# A minibinder against SnodProt1

The surface this binder covers on SnodProt1, a protein from Morchella, centers on two strands joined by a turn of two glycines. The strands offer arginine side chains and exposed backbone, with a phenylalanine and a short helix nearby.

The target sequence: MQFPTLILLLLTLTTSTSLAQERSTASYDTMYDNPNLPTDQTACSDGVNGLSKAHPTIGSIPRHPFVGASPTIPGWNSPNCGKCYRLIYGGRAIIFKAIDRGAKFVLSKQAMDTLTGGMAATLGTVSVESLEVSCT

The starting binder, 75 residues long: DYFEELKKEFKESFKEYKEIKGIKLKYTDEELDDILSEYLSEFFKYHGPGDPDVEYVFNEEVAEKIIKMIEEKLQ

The binder meets this surface mainly through the loop between its second and third helices. Binder Glu55 and Val57 form backbone hydrogen bonds with target Ala93 and Gly91, while binder Val54 and Tyr56 lie against target Arg92. Every structure and outcome here comes from computation, and none from an assay. Each mutant is built on, and compared with, the best design so far.

1. S37K/F43Q/P49E. Binder Phe43, in the second helix, rests on target Gly91 and hydrogen-bonds through its backbone to Arg92; Ser37 and Pro49 have no steady target contact. These substitutions produce tighter predicted binding and are carried forward. Gln43 keeps the backbone bond, binder His47 gains a hydrogen bond to target Arg92, and binder Val57 settles against Gly91. Losing the ring may let the loop seat better, though no substitution is tested alone.

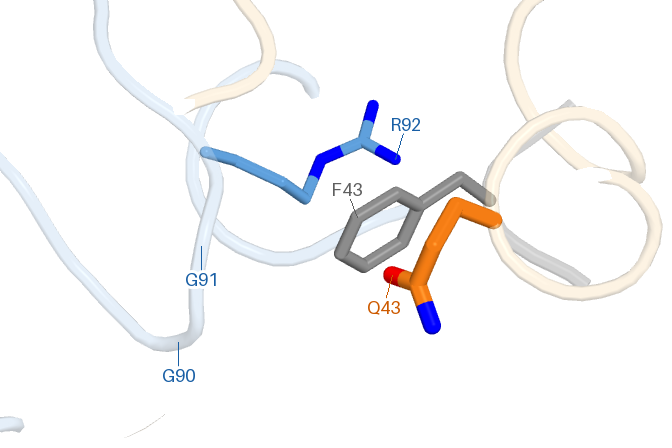
F43Q beside target Gly90, Gly91 and Arg92, with the old side chain gray, the new one orange and the target blue. The close-ups each come from a single predicted structure, whose polar contacts are dashed; a bond that most other predictions lack is treated as absent in the text.

2. Y46S/D53F/E55M/V57Q. In the binder's loop, Tyr46 covers target Asp113, Gly117 and Gly118, Asp53 touches Phe66, Glu55 forms a salt bridge with Arg86, and Val57 lies on Gly91. When this mutant is modeled, the complex is greatly destabilized, with no reliable placement for the binder. Losing an aromatic surface and a charge pair together is a plausible cause.

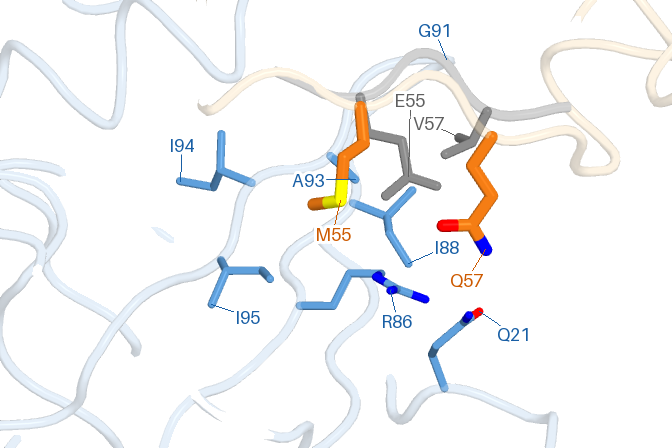
E55M and V57Q near target Arg86, Ile88, Gly91 and Ala93.

3. D53A/V54A/N59L/E61L. Binder Asp53 and Val54 touch target Phe66 and Arg92, Asn59 grazes Ile88 and Gly91, and Glu61, in the third helix, hydrogen-bonds to the Gly90 backbone. The prediction is a much worse binder, with no dependable pose. The alanines offer less packing surface, and leucine side chains cannot hydrogen-bond to the target's turn; either could contribute.

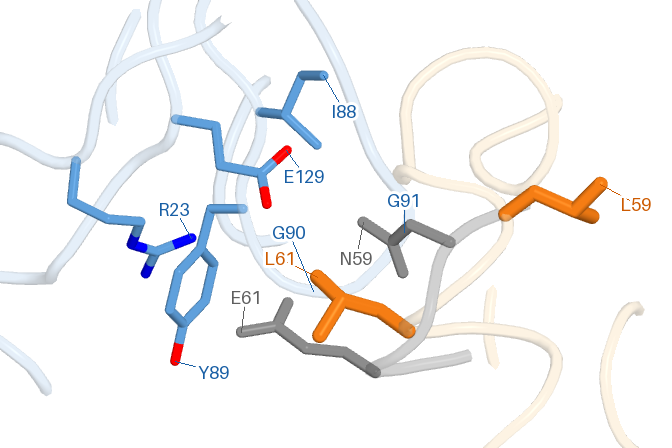
N59L and E61L, laid onto the earlier pose, near target Ile88, Tyr89, Gly90 and Gly91.

4. H47F/V54W/E61R. Binder His47 bonds to target Arg92 and touches Thr114, Val54 rests on Arg92, and Glu61 bonds to Gly90. For this mutant, predicted binding strength shrinks sharply, and the binder's position becomes uncertain. Tryptophan may be too large for the valine's place, while the other substitutions give up hydrogen-bond acceptors.

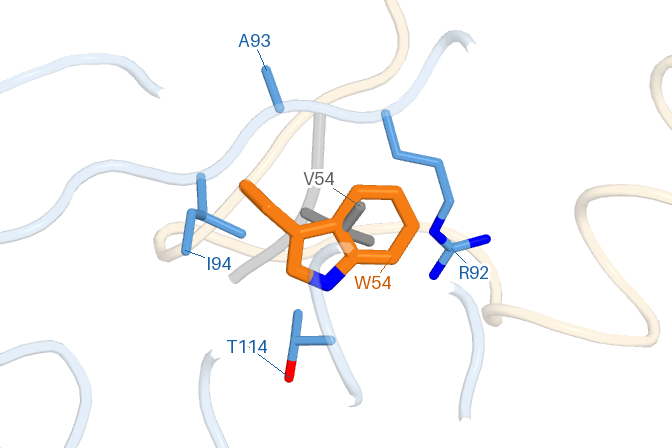
V54W, laid onto the earlier pose, near target Arg92, Ala93, Ile94 and Thr114.

5. D53A/Y56K/E61N. Binder Asp53 contacts target Phe66, Tyr56 lies against Arg92, and Glu61 reaches the Gly90 backbone. The computed change in binding is a large decrease, and no convincing complex emerges. An aromatic ring suits an arginine's flat face, whereas lysine brings a like charge, so repulsion may be part of the reason.

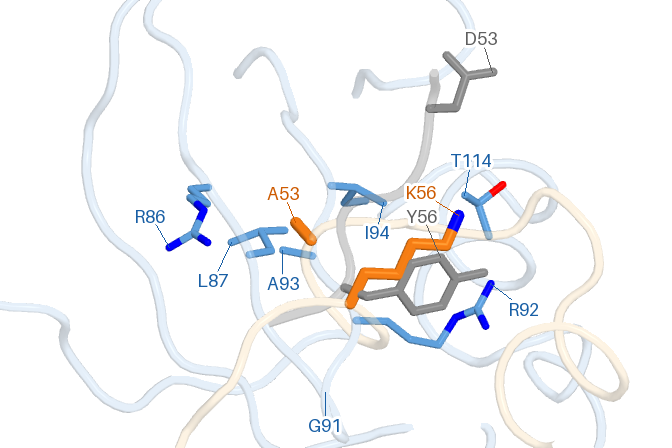
D53A and Y56K, laid onto the earlier pose, near target Arg86, Gly91, Arg92 and Thr114.

6. E55R/Y56W/V62F. Binder Glu55 pairs with target Arg86, Tyr56 leans on Arg92, and Val62, in the third helix, brushes Gly91. As a variant of the best design so far, this is predicted to bind far more weakly. The pose shifts, with Trp56 against target Gly91 and Arg92 and Phe62 against Gly90 and Gly91. Arg55 keeps its backbone bond but loses the salt bridge, and binder Gln43 and His47 lose their bonds to Arg92. The added packing apparently cannot compensate.

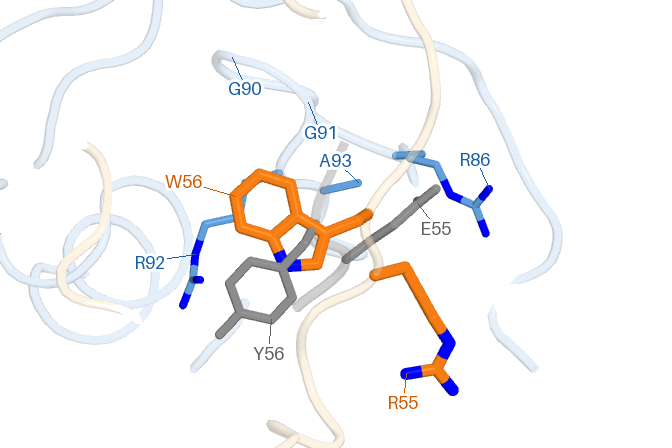
E55R and Y56W near target Arg86, Gly91, Arg92 and Ala93.

7. V57A/E61K. Both binder positions face the target's turn, Val57 at Gly91 and Glu61 at Gly90. What this pair produces is much weaker predicted binding. In a shifted pose, Ala57 keeps its backbone bond and touches target Leu9, but Lys61 only skims Gly90, and binder His47 loses its bond to Arg92. Binder Asn59 picks up a bond to Gly90, seemingly too little to offset the losses.

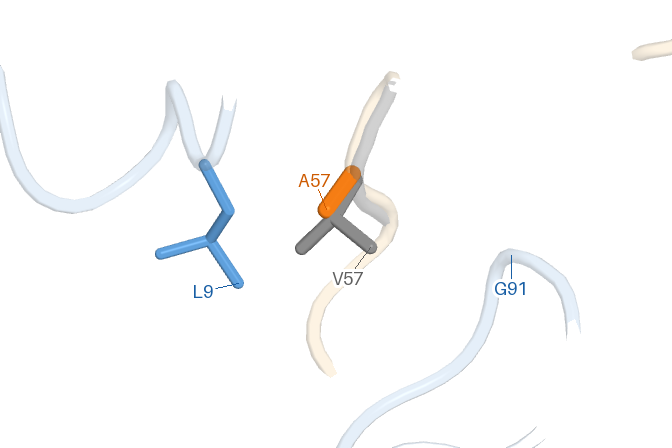
V57A near target Leu9 and Gly91, with the old binder laid onto the new pose.

8. V54L/V57Y. These binder valines sit against target Arg92 and Gly91, respectively. Modeling the pair gives a severely destabilized complex with no trustworthy pose. Valine branches close to the backbone and favors an extended chain, so larger replacements may crowd the target or disturb the backbone pairing.

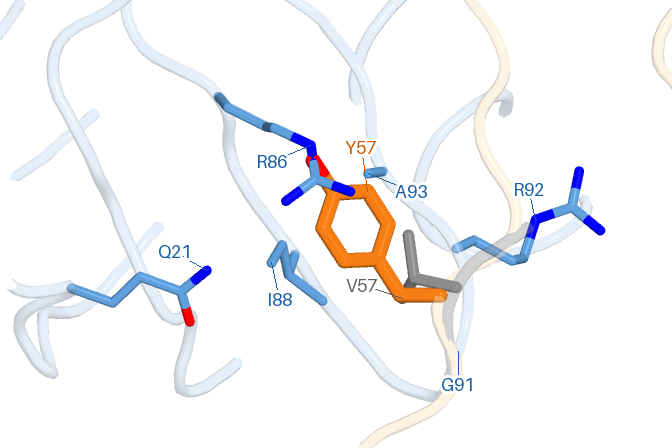
V57Y, laid onto the earlier pose, near target Arg86, Ile88, Gly91 and Ala93.

9. Q43W/D53M. Binder Gln43 bonds through its backbone to target Arg92, and Asp53 touches Phe66. This mutant is expected to be a far worse binder. Trp43 spreads over target Gly91 and Arg92 and Met53 still meets Phe66, but the pose moves and binder His47 loses its bond to Arg92. That bond was also absent with Phe43, suggesting that a ring here interferes with it.

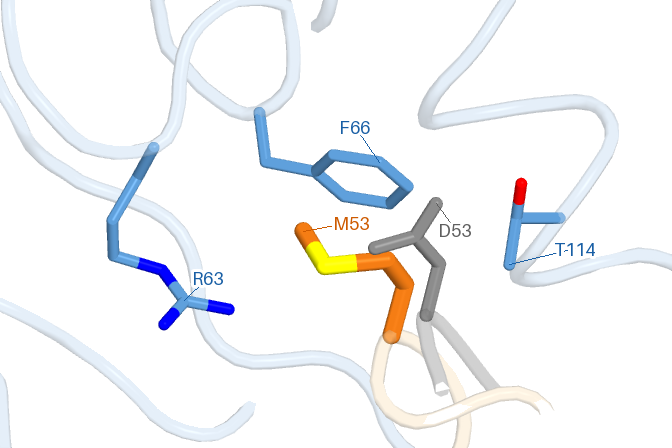
D53M near target Arg63, Phe66 and Thr114.

10. H47G/D51N. Binder His47 bonds to target Arg92 and touches Thr114, while Asp51, also in the loop, has no steady contact. Predicted binding strength grows, and both substitutions are carried forward. Neither new residue holds onto the target, but the pose shifts so that binder Asn59 bonds to the Gly90 backbone and Glu61 packs against Gly90. A better fit at the turn may outweigh the lost histidine contacts.

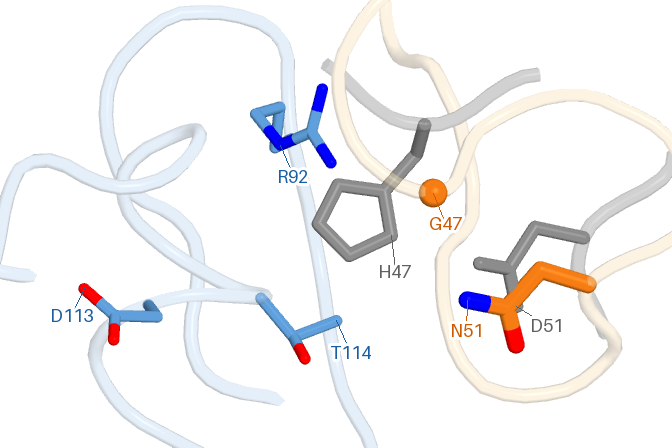
H47G and D51N near target Arg92, Asp113 and Thr114.

11. V54D/E55A/E61S. Binder Val54 rests on target Arg92, Glu55 pairs with Arg86, and Glu61 lies against Gly90. Computed binding falls steeply, and the binder finds no well-defined position. Alanine cannot form the salt bridge, and an aspartate near Arg92 does not rescue the mutant, perhaps because that spot needs nonpolar packing.

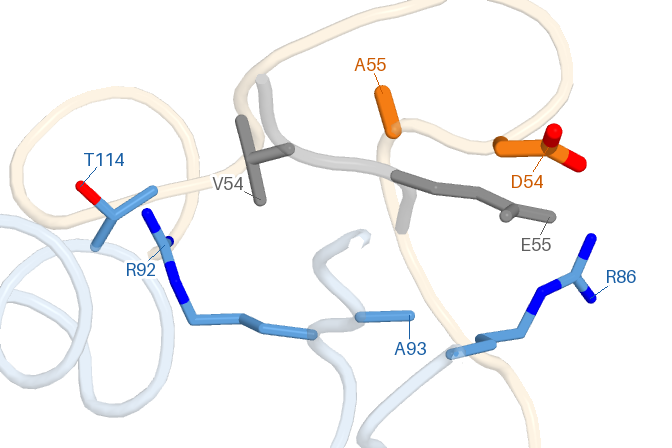
E55A and V54D, laid onto the earlier pose, near target Arg86, Arg92, Ala93 and Thr114.

12. Y39W/D53E/E55K/E61M. Binder Tyr39, in the second helix, grazes target Gly91; Asp53, Glu55 and Glu61 meet Phe66, Arg86 and Gly90. This mutant is predicted to bind far more weakly than the best design so far. Glu53 gains a salt bridge with target Arg63 and Met61 reaches Tyr89, but Lys55 cannot pair with Arg86. The pose shifts, and binder Tyr46 and Val57 lose packing. The new salt bridge seems not to make up for these losses.

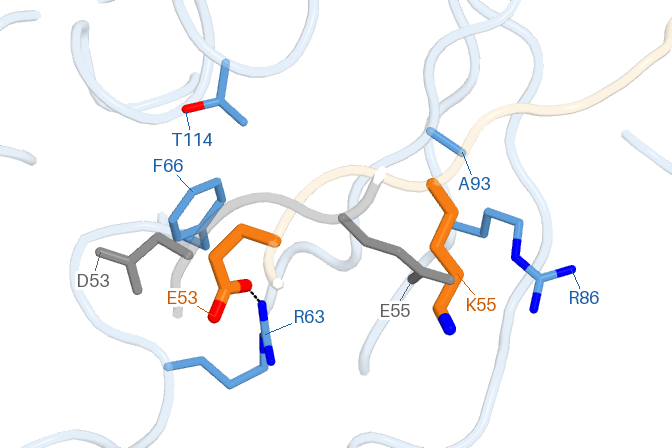
D53E and E55K near target Arg63, Phe66, Arg86 and Ala93.

13. D53N/V54I. Binder Asp53 touches target Phe66, and Val54 touches Arg92. These conservative substitutions produce weaker predicted binding. Both contacts survive and Ile54 also reaches target Thr114, but binder Glu61 stops packing against Gly90. The contacts explain little; removing a negative charge near target Arg63 may contribute.

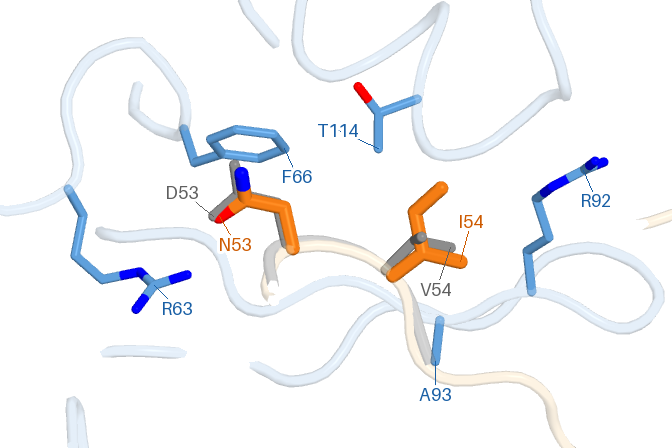
D53N and V54I near target Arg63, Phe66, Arg92 and Thr114.

14. E5K/F10H/G47H/G50D. Binder Glu5 and Phe10 lie in the first helix and Gly47 and Gly50 in the loop, all without steady target contacts. When the mutant is modeled, the complex is stabilized, and all its substitutions are carried forward. The pose shifts, and the restored His47 both touches and hydrogen-bonds to target Thr114; the others make no steady contact. Since removing and restoring histidine each accompany a gain, its value may depend on its neighbors, or the other substitutions may be responsible.

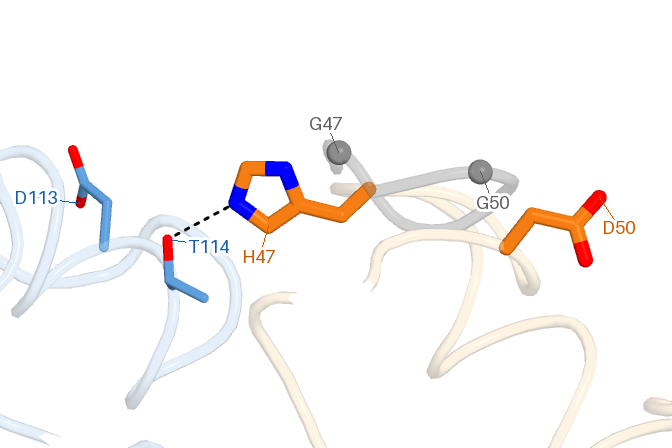
G47H and G50D near target Asp113 and Thr114.

15. V54T/E55K/V62A. Binder Val54 contacts target Arg92 and Thr114, Glu55 pairs with Arg86, and Val62 brushes the glycine turn. The prediction is a much poorer binder that cannot be placed with confidence. Threonine keeps valine's shape but adds polarity, and lysine puts a positive charge beside Arg86, the likelier problem.

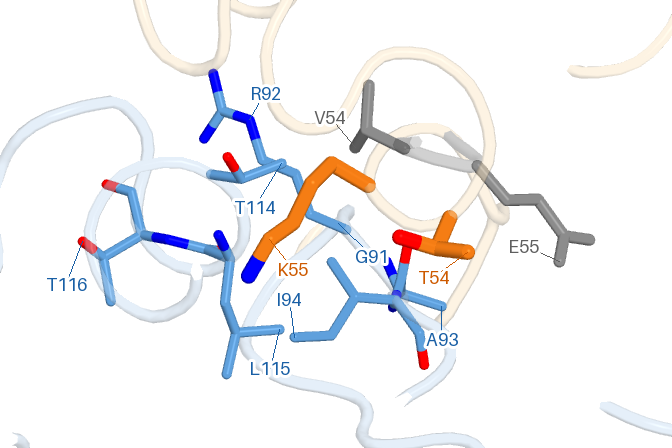
V54T and E55K, laid onto the earlier pose, near target Arg92, Ala93, Ile94 and Thr114.

16. E16V/F58Y. Binder Glu16, in the first helix, lies against target Leu6, while Phe58 in the loop has no steady contact. Predicted binding strength shrinks. Neither new residue makes a steady target contact. Valine may be too short to reach Leu6, though the tyrosine could also affect the binder's own packing.

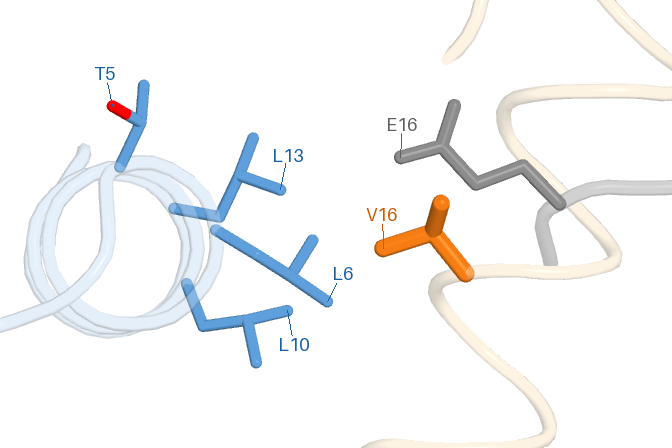
E16V near target Thr5, Leu6, Leu10 and Leu13.

17. E12K/S13L/E55D/E60Q. Binder Glu12 has no steady contact, Ser13 and Glu60 graze target Thr5 and Thr12, and Glu55 pairs with Arg86. The computed change in binding is a decrease. Leu13 skims target Leu9, and Lys12 and Gln60 make no steady contact. Asp55 keeps the backbone bond to Ala93 but loses the salt bridge, suggesting that reach matters here as well as charge.

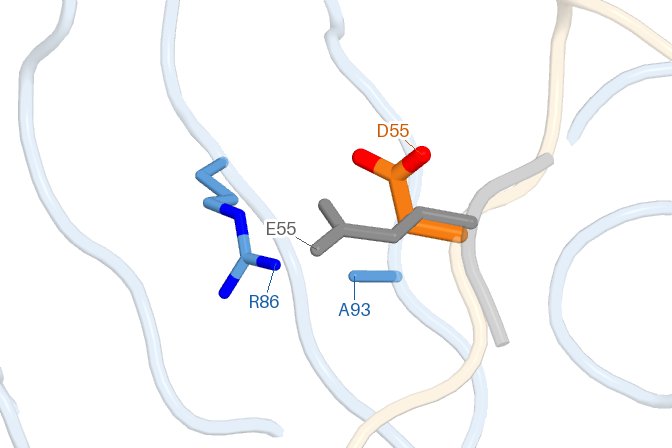
E55D beside target Arg86 and Ala93.

The best design overall is mutant 14, which carries E5K/F10H/S37K/F43Q/P49E/G50D/D51N relative to the start. It is predicted to bind far better than the starting design, with a confidently modeled interface.

Its sequence: DYFEKLKKEHKESFKEYKEIKGIKLKYTDEELDDILKEYLSEQFKYHGEDNPDVEYVFNEEVAEKIIKMIEEKLQ

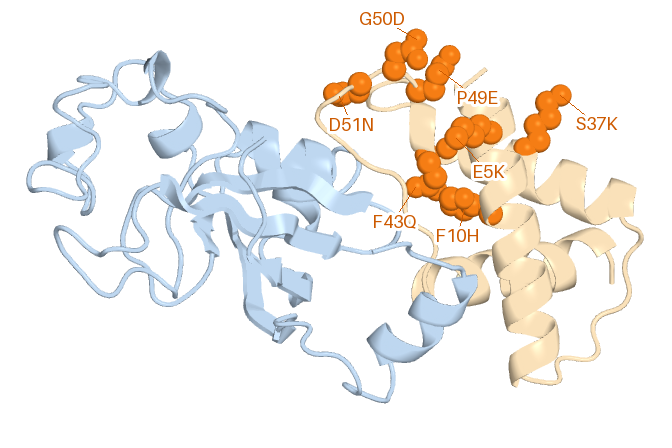
The final complex, with the target pale blue, the binder pale orange and side chains that differ from the start as orange spheres.

The predictions favor a binder that pairs its backbone with target Gly91 and Ala93 and keeps Glu55 to reach Arg86. Every mutant replacing that glutamate fares worse, although each carries other substitutions too. Around it, they favor compact valines at binder positions 54 and 57, Tyr56 against target Arg92, and Asp53 beside Phe66. Polar Asn59 and Glu61 bond to the target's Gly90 backbone, and Gln43 bonds to Arg92. At the edges, binder Tyr46 covers target Asp113, Gly117 and Gly118, His47 can engage Thr114, and Glu16 reaches Leu6.

The predictions argue against positive charge at binder positions 55, 56 and 61, large rings at 43, 54 and 57, and trimming the valines to alanine. Extra contacts alone are no guarantee of improvement. All the predicted gains come from mutants that leave binder residues 53 to 57 intact and adjust their surroundings.